Student: The target is a bacterial Stp1/IreP family PP2C-type Ser/Thr phosphatase, with this sequence: MPHTDAGFKDGVMVVRMVTATDVGMQRKNNEDSSVVVEEAGLCVVADGMGGHLGGEIASNIAIETVSEAFKNRPKNGQDERRDAELLTKCIKTANKEIYRRGNADAALKNMGTTIVAAVLAGDYVVTANVGDSRIYRMRDGKFAQVTEDHSWVGELRKKNLISEEDARSHPLKNIITRALGMEPTVEVDVKWEKVKSGDLYLLCSDGLTDLIPDAEISQKVAAGAGKLDVIATSLIEAANAAGGTDNITVGLCKVE

The starting minibinder has this sequence: MSNIDPNSPAGKKRKKALRKRAKVLYKQGKKLKKRYDKAQAAYNKAKDNADDDDEDQIAEVHKMREELLAMVEEARVIMEEYADVFEQLAQ

The two are predicted to dock like this:
């Protein structure tokens, strides 16, 4: 049986991508931003925060900076390492711009955003993460988080200093430690893996995951049977039915 | 060479004190979380309702954001001490 089958000849043959967003049931404004750049295999979700206007401006700067970098991406010599370097570079560029504007304009003071990004190209996916937005992968019926949340509890769990049970119950579990625009520099978690035909990646803001447990998200992803718009609608409806307490944004990428 | 045998009476007293400190920090975290959630809810409401032409309402939203960020800093301090306690317990 050929190791490199016809579905992956010359890289990722077909990748379908969608994003969807909803303001939720309780918020007036949507400070999440998302984008797909299909020609680059890029999907990004950013969850903005700030004073009066800053959240939507911060998340939009993140989306625009990353999307522009990948629209201008070199077309030859690309591989997972170069895509990881480009993601890191453009996210750090976005951080600097959000920080600069937040310090130059009182109306934007203390603005920031989370970011999760996926680049699907060749036979690989590169993922990047700052904050507590998440990327999950569904593969062969197994649904697992790819990213690690940037929260104080997450950091303690990563160091094996507390148990999984203690992490889930900790009173400070949802307080994030990293976001773009809060400091002059930022550490970006970037990694890559090989993809398989049938893989599905879900990018989401915490408006989904704060309300809907992973097992239910997994069920809805599986039930959509690869119909990405159906999956996105189902996830947003579930979060809104569970209270819709925050902005809800999803991105879905399917490797055919 | 180890200075204190963790199973000696002195080692057991130290572990008991560390666990008591962890409980205090957990309670401090619970109090902070309650303050944070209340402040977050008030901030979201003020932000959603702020009139773009009302400078006082806009200034209040920014003040609330600063107060939330101060609570994030309080959480950092609590969690750093919490980590230190657990590192010592793991010795």
């Amino acid at each position: 049986m050929p190791h490199t089958d016809a579905g992956f000849k010359d890289g990722v043959m077909v990748v379908r991508m969608v994003t969807a967003t909803d303001v939720g049931m309780q918020r007036k404004n949507n400070e999440d931003s998302s984008v797909v750049v299909e020609e680059a295999g890029l999907c990004v979700v950013a969850d903005g925060m700030g004073g009066h206007l800053g959240g939507e401006i911060a998340s939009n700067i993140a989306i625009e900076t990353v999307s522009e970098a990948f629209k201008n991406r070199p077309k030859n010599g690309q591989d997972e390492r170069r895509d990881a370097e480009l993601l890191t570079k453009c996210i750090k560029t976005a951080n600097k711009e959000i920080y600069r504007r937040g310090n130059a304009d009182a109306a934007l003071k203390n603005m920031g955003t989370t970011i999760v990004a996926a680049v699907l190209a060749g036979d690989y996916v590169v993922t990047a993460n700052v904050g507590d937005s998440r990327i999950y992968r569904m593969r062969d019926g197994k649904f697992a988080q790819v990213t690690e949340d940037h929260s104080w509890v997450g950091e303690l769990r990563k160091k094996n200093l507390i148990s999984e049970e203690d992490a889930r119950s900790h009173p400070l579990k949802n307080i994030i430690t990293r976001a773009l625009g809060m400091e002059p520099t930022v550490e970006v978690d970037v990694k890559w893996e090989k993809v398989k035909s049938g893989d599905l990646y879900l990018l989401c803001s915490d408006g989904l995951t704060d309300l809907i447990p992973d097992a239910e998200i997994s069920q809805k992803v599986a039930a959509g049977a690869g119909k990405l718009d159906v999956i996105a609608t189902s996830l947003i409806e579930a979060a809104n039915a569970a209270g819709g307490t925050d902005n809800i944004t999803v991105g879905l990428c399917k490797v055919e | 060479m180890s200075n204190i045998d963790p199973n000696s009476p002195a080692g057991k007293k130290r572990k008991k004190a560390l666990r008591k400190r962890a409980k205090v920090l957990y309670k401090q975290g619970k109090k902070l979380k309650k303050r944070y959630d209340k402040a977050q809810a008030a901030y979201n409401k003020a932000k959603d309702n702020a009139d773009d032409d009302d400078e006082d309402q806009i200034a209040e939203v920014h003040k609330m954001r600063e107060e939330l960020l101060a609570m994030v800093e309080e959480a950092r301090v609590i969690m750093e001490e919490y980590a230190d306690v657990f590192e010592q317990l793991a010795q």

Tutor: All the structures and binding outcomes we discuss come from computational prediction, not from measurement.

Student: The first variant carries E66Q and F86I. What happens?

Tutor: The binder's Glu66 forms a salt bridge with target Lys109, and its Phe86 rests against target Leu161 and Ile162. Computed binding is essentially unchanged, so the starting design remains the current lead. Gln66 only grazes the target, while Ile86 keeps the Leu161 contact. Neither the salt bridge nor the aromatic ring appears essential.

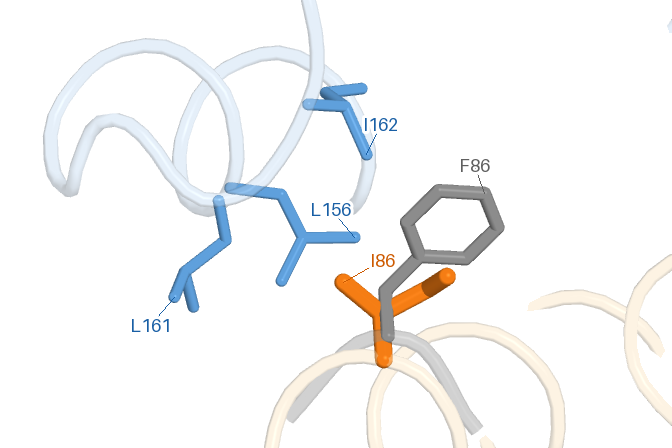
F86I is shown beside target Leu156, Leu161 and Ile162, with the old side chain gray, the new one orange and target residues blue. Each close-up shows one of several predicted models, with close polar atoms joined by dashes; some don't hold up in repeat predictions, and the text doesn't count them.

Student: What about D48W with H62M?

Tutor: Asp48, in the binder's first helix, pairs with the charge of target Arg27 and hydrogen-bonds to the Lys28 backbone. His62, in the second helix, touches target Gly51 and bonds to the Ala107 backbone. This variant is a poorer predicted binder and is dropped. Trp48 lies against target Gln26 and Arg27, and Met62 against Gly51 and Ala107, but those polar bonds are gone. Packing probably cannot replace what the aspartate supplies.

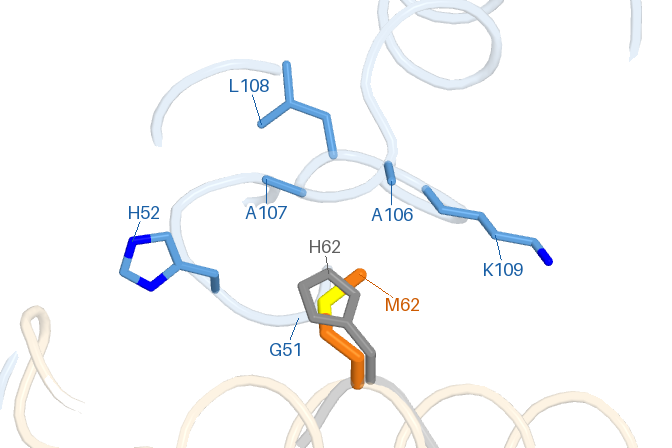
H62M is shown with target Gly51, His52 and Ala107.

Student: And H62N together with V72E?

Tutor: His62 again starts beside target Gly51 and Ala107, while Val72 touches target Ile175. The pair is predicted to improve binding and gives us a new lead. Asn62 hydrogen-bonds to the backbone of target His52, and Glu72 still meets Ile175. A compact amide may suit that target loop, or the added acid may help; their effects cannot be separated.

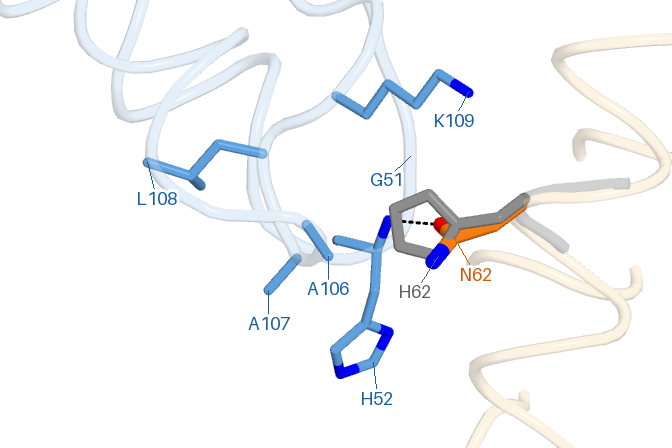
H62N appears among target Gly51, His52, Ala107 and Lys109.

Student: Building on that, how do E80W and Y82Q fare?

Tutor: Glu80 lies against target Trp152, and Tyr82 against target Leu156 and His170. Computed binding goes down, so neither replacement is kept. Trp80 still touches Trp152, while Gln82 hydrogen-bonds to His170 but leaves Leu156. Losing the tyrosine's broad packing surface may cost something, as may the bulk at position 80.

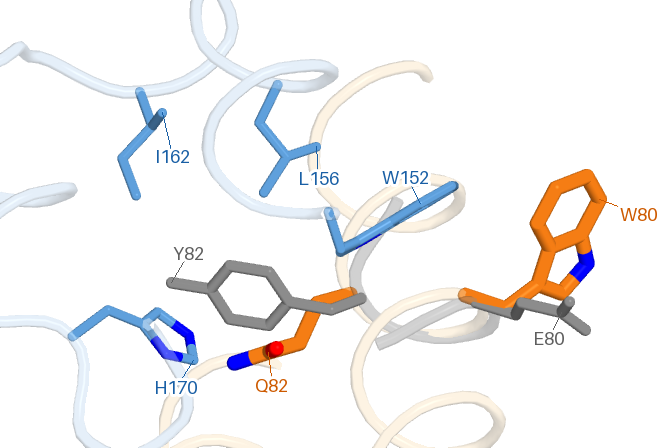
Y82Q and E80W are shown with target Trp152, Leu156, Ile162 and His170.

Student: What do K33V and R65N do?

Tutor: Lys33 contacts target Pro171. Arg65 runs along target Met49 and Gly50 and hydrogen-bonds to the Asn110 backbone. The variant is expected to be a much weaker binder and is discarded. Val33 touches target Pro171 and Leu172, while Asn65 meets Gly50 and Gly51 but no longer reaches Asn110. Asparagine may be too short to bridge these target loops, though Val33 could share the blame.

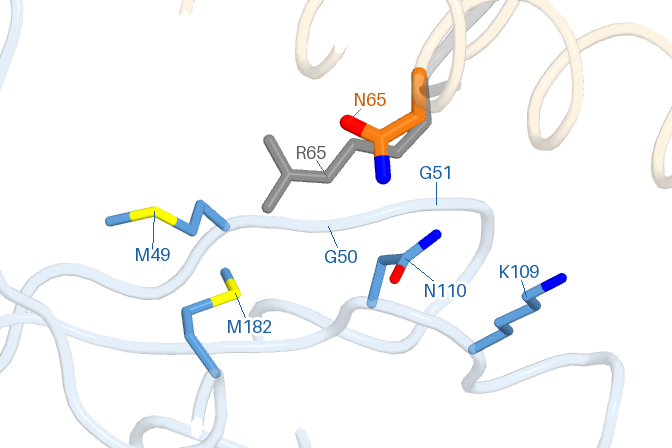
R65N is shown near target Met49, Gly50, Gly51 and Asn110.

Student: Suppose the replacements are E72V and M79S.

Tutor: Glu72 touches target Ile175, and Met79 nestles among target Trp152, His170 and Leu172. These changes are predicted to impair binding severely, so the current lead stands. Val72 keeps the Ile175 contact, but Ser79 reaches only Trp152. Serine probably leaves a largely hydrophobic patch uncovered, although undoing the earlier replacement at 72 may also matter.

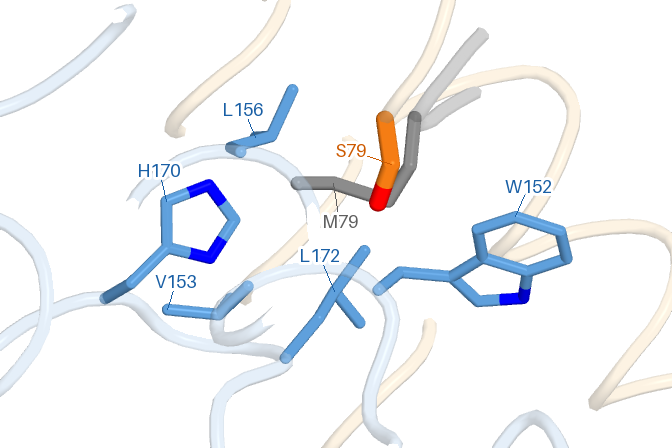
M79S appears with target Trp152, His170 and Leu172.

Student: What if M79S comes with D48Q instead?

Tutor: Met79 starts in that same patch, and Asp48 holds target Arg27 and Lys28. This combination is predicted to diminish binding and is set aside. Ser79 hydrogen-bonds to target Trp152, and Gln48 bonds to target Gln26 and Lys28 but cannot form the Arg27 salt bridge. The new hydrogen bonds apparently fail to repay the lost charge pairing and nonpolar packing.

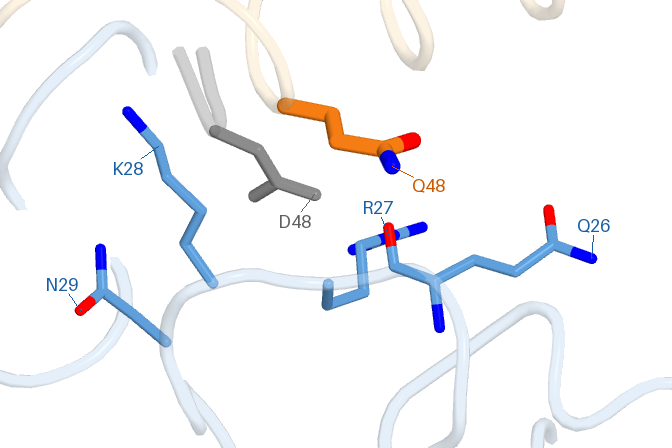
D48Q is shown beside target Gln26, Arg27, Lys28 and Asn29.

Student: How about R65F and E66D?

Tutor: Arg65 spans target Met49, Gly50 and Asn110, and Glu66 pairs with target Lys109. Computed binding holds steady, and the current lead stays. Phe65 lies across target Gly50, Gly51 and Asn110, while Asp66 trades the salt bridge for a hydrogen bond to Asn110. Glycines leave their backbone accessible to a flat ring, which may let phenylalanine stand in for arginine.

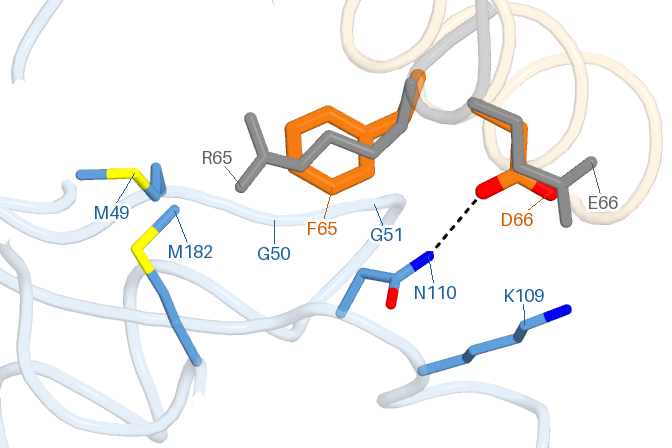
R65F and E66D are shown with target Gly50, Gly51, Lys109 and Asn110.

Student: What comes of D52Q with L69W?

Tutor: Asp52, in the loop between the binder's helices, hydrogen-bonds to target His52. Leu69 touches target Asn110 and Met182. The result is a poorer predicted binder, which is not carried forward. Gln52 rests on target His52 and Leu53 without that bond, and Trp69 keeps only Asn110. The binder's Lys47 and Asn62 also lose hydrogen bonds to the target backbone, suggesting a disturbed fit along this loop.

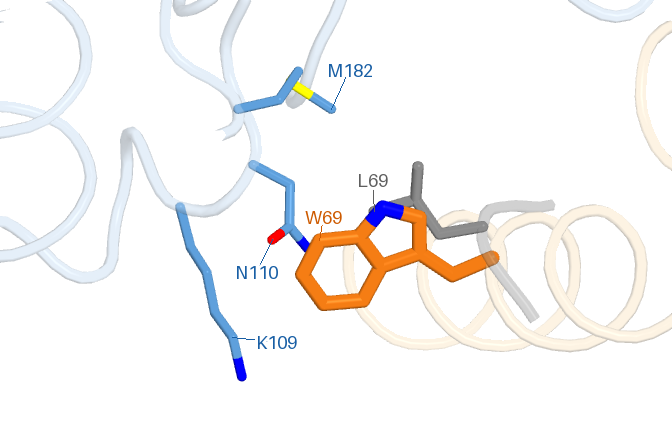
L69W appears beside target Lys109, Asn110 and Met182.

Student: And E80W paired with F86Y?

Tutor: Glu80 contacts target Trp152, and Phe86 contacts target Leu161 and Ile162. Computed binding goes down, so both are left behind. Tyr86 retains the phenylalanine's partners, whereas Trp80 leaves Trp152 and merely brushes target Lys159. Both variants containing Trp80 lose ground, which casts suspicion on it without isolating its effect.

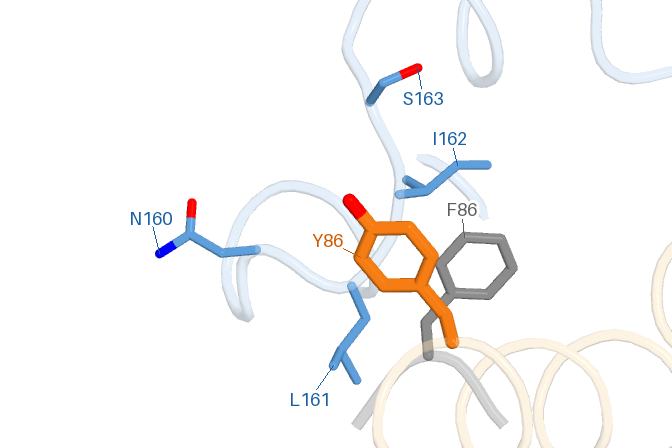
F86Y is shown with target Asn160, Leu161, Ile162 and Ser163.

Student: Where do K30M and I78V take us?

Tutor: Lys30 leans on target Pro171, and Ile78 hardly reaches target Leu172. Predicted binding is about the same, leaving the current lead in place. Met30 and Val78 reproduce those contacts. The proline probably needs only a stretch of side chain to rest against, whatever its charge.

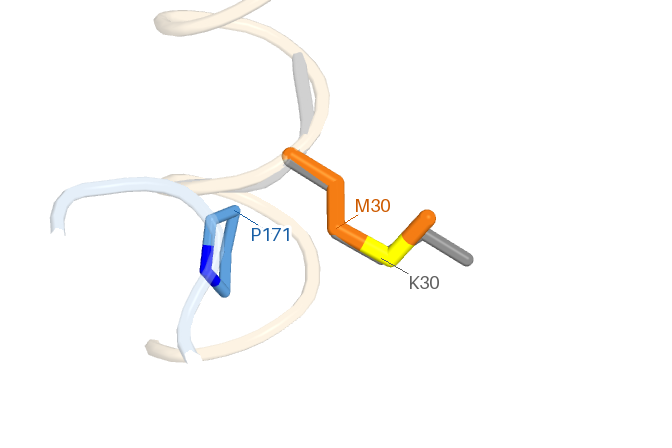
K30M is shown next to target Pro171.

Student: What is the prediction for Y36K and R65Y?

Tutor: Tyr36 touches target Ile175, while Arg65 contacts target Met49 and Gly50 and bonds to the Asn110 backbone. This variant is expected to be a stronger binder and becomes the current lead. Lys36 keeps the Ile175 contact. Tyr65 covers target Gly50, Gly51 and Asn110, as phenylalanine does, and also preserves the backbone hydrogen bond. Combining a ring with a hydrogen-bonding tip plausibly helps, though Lys36 may contribute.

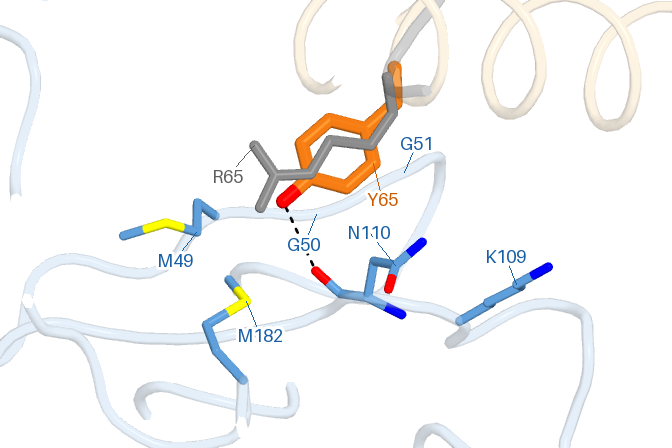
R65Y appears with target Met49, Gly50, Gly51 and Asn110.

Student: How does that lead respond to I58G and E80R?

Tutor: Ile58 sits against target His52, and Glu80 against target Trp152. Computed binding scarcely moves, so neither is adopted. Arg80 still meets Trp152, suggesting that either charge is acceptable there. Gly58 nearly loses His52, but the binder's Ala50 and Asp51 pick up contacts with it, perhaps compensating.

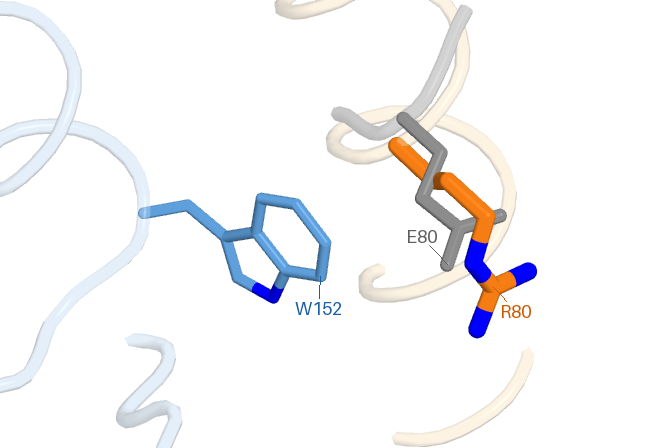
E80R is shown beside target Trp152.

Student: What happens with A83M and F86L?

Tutor: Ala83 touches only target Leu156, and Phe86 lies on target Leu161 and Ile162. Together the replacements are predicted to boost binding, and both join the current lead. Met83 reaches Trp152, Leu156 and Lys159 along a target helix, while Leu86 keeps just Leu161. The longer, flexible methionine probably fills space that alanine leaves open, although no variant tests it alone.

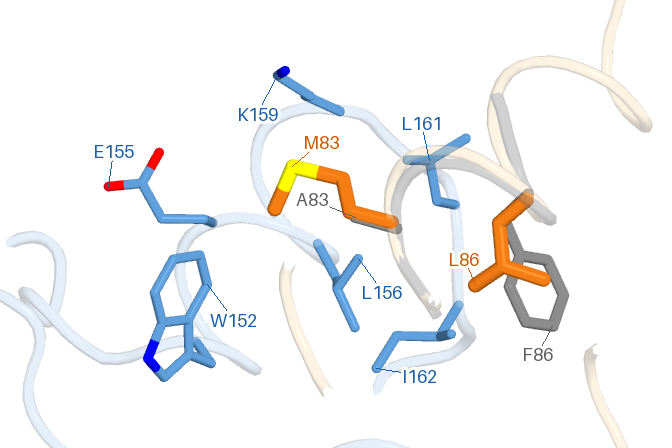
A83M and F86L are shown with target Trp152, Leu156, Lys159, Leu161 and Ile162.

Student: What about Y65Q and M79E?

Tutor: Tyr65 covers target Gly50, Gly51 and Asn110, and Met79 sits among target Trp152, His170 and Leu172. The variant is expected to be a weaker binder and is dropped. Gln65 keeps the Asn110 backbone bond but packs only against Gly50. Glu79 retains methionine's neighbors and adds a hydrogen bond to His170. Losing the ring, placing a charge in a largely nonpolar patch, or both could explain the decline.

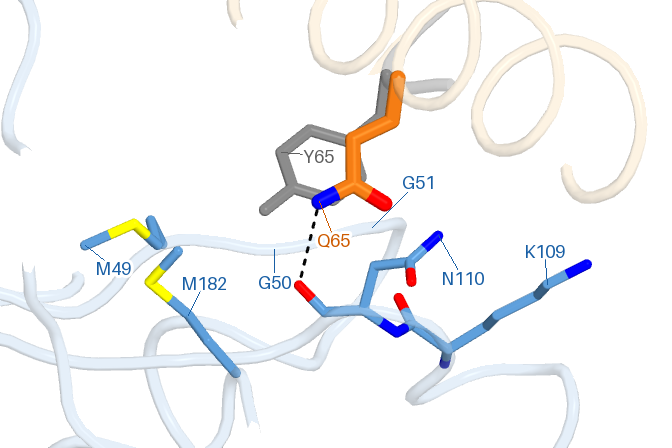
Y65Q appears near target Gly50, Gly51 and Asn110.

Student: How do K30H and E72D compare?

Tutor: Lys30 touches target Pro171, and Glu72 by now only skims target Ile175. This is a comparable predicted binder, so the current lead is retained. His30 rests on Pro171 and Asp72 on Ile175. Position 30 again looks tolerant, and either acid seems to serve at 72.

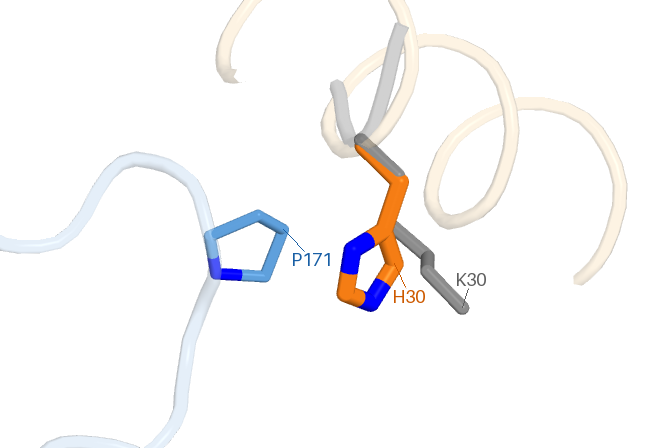
K30H is shown against target Pro171.

Student: And A50I with N62M?

Tutor: Ala50, in the binder's loop, lightly touches target His52, whose backbone hydrogen-bonds to binder Asn62. Computed binding stays roughly level, and the replacements are not taken up. Ile50 packs against His52, while Met62 gives up the bond and meets target Gly51, Ala107 and Lys109. Either the added packing offsets that loss, or the bond matters little.

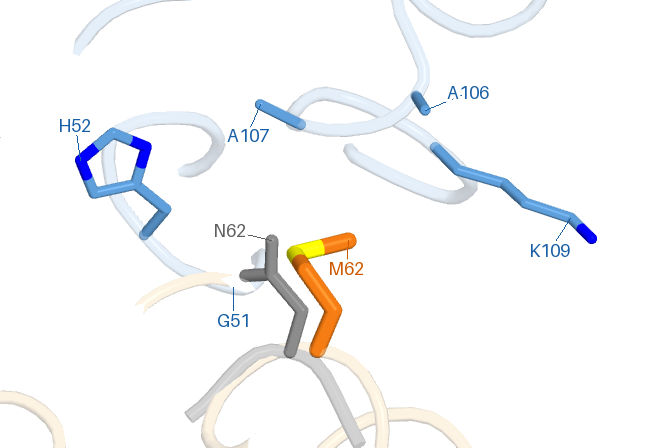
N62M is shown with target Gly51, His52, Ala107 and Lys109.

Student: Which design comes out best overall?

Tutor: The one carrying Y36K, H62N, R65Y, V72E, A83M and F86L. It is a far better predicted binder than the starting design, and its interface is modelled with confidence. Its sequence is: MSNIDPNSPAGKKRKKALRKRAKVLYKQGKKLKKRKDKAQAAYNKAKDNADDDDEDQIAEVNKMYEELLAMEEEARVIMEEYMDVLEQLAQ

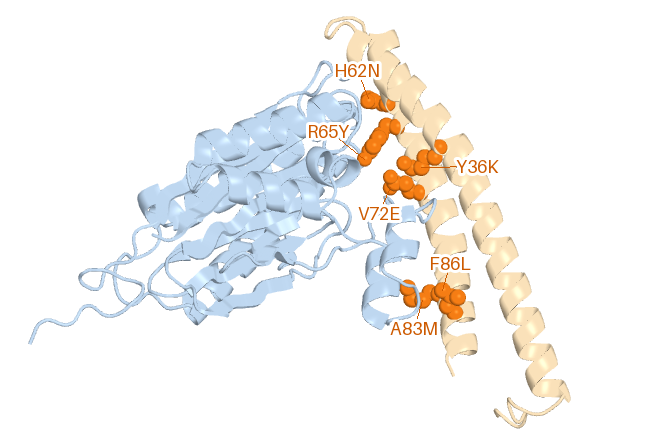
The whole final complex is shown with the target pale blue, the binder pale orange and the side chains that differ from the start as orange spheres.

Student: So what does this target want from a binder?

Tutor: Since the replacements come in pairs, single-position lessons are inferences, but the predictions favor covering two regions. On the largely hydrophobic surface around target Trp152, Leu156 and Leu172, they favor long nonpolar side chains, namely methionine at binder positions 79 and 83, with Tyr82 alongside. Leucine at 86 seems sufficient for target Leu161.

At the target's more polar loops, they favor an acid at binder position 48, facing target Arg27, and a large residue at 65, preferably tyrosine, which covers target Gly50 and Gly51 and bonds to Asn110. The binder's Tyr43 and Lys47 also bond to that glycine backbone, and Lys47 pairs with target Glu31, though neither is ever replaced. Binder Asn62 and Glu72 are favored as a pair, but the contacts do not explain what the acid adds.

Binder positions 30, 58, 66 and 78 appear forgiving. The predictions argue against serine or glutamate at 79, asparagine or glutamine at 65, giving up the acid at 48, and tryptophan at 80. More tentatively, they disfavor tryptophan at 69 and glutamine at 52 or 82.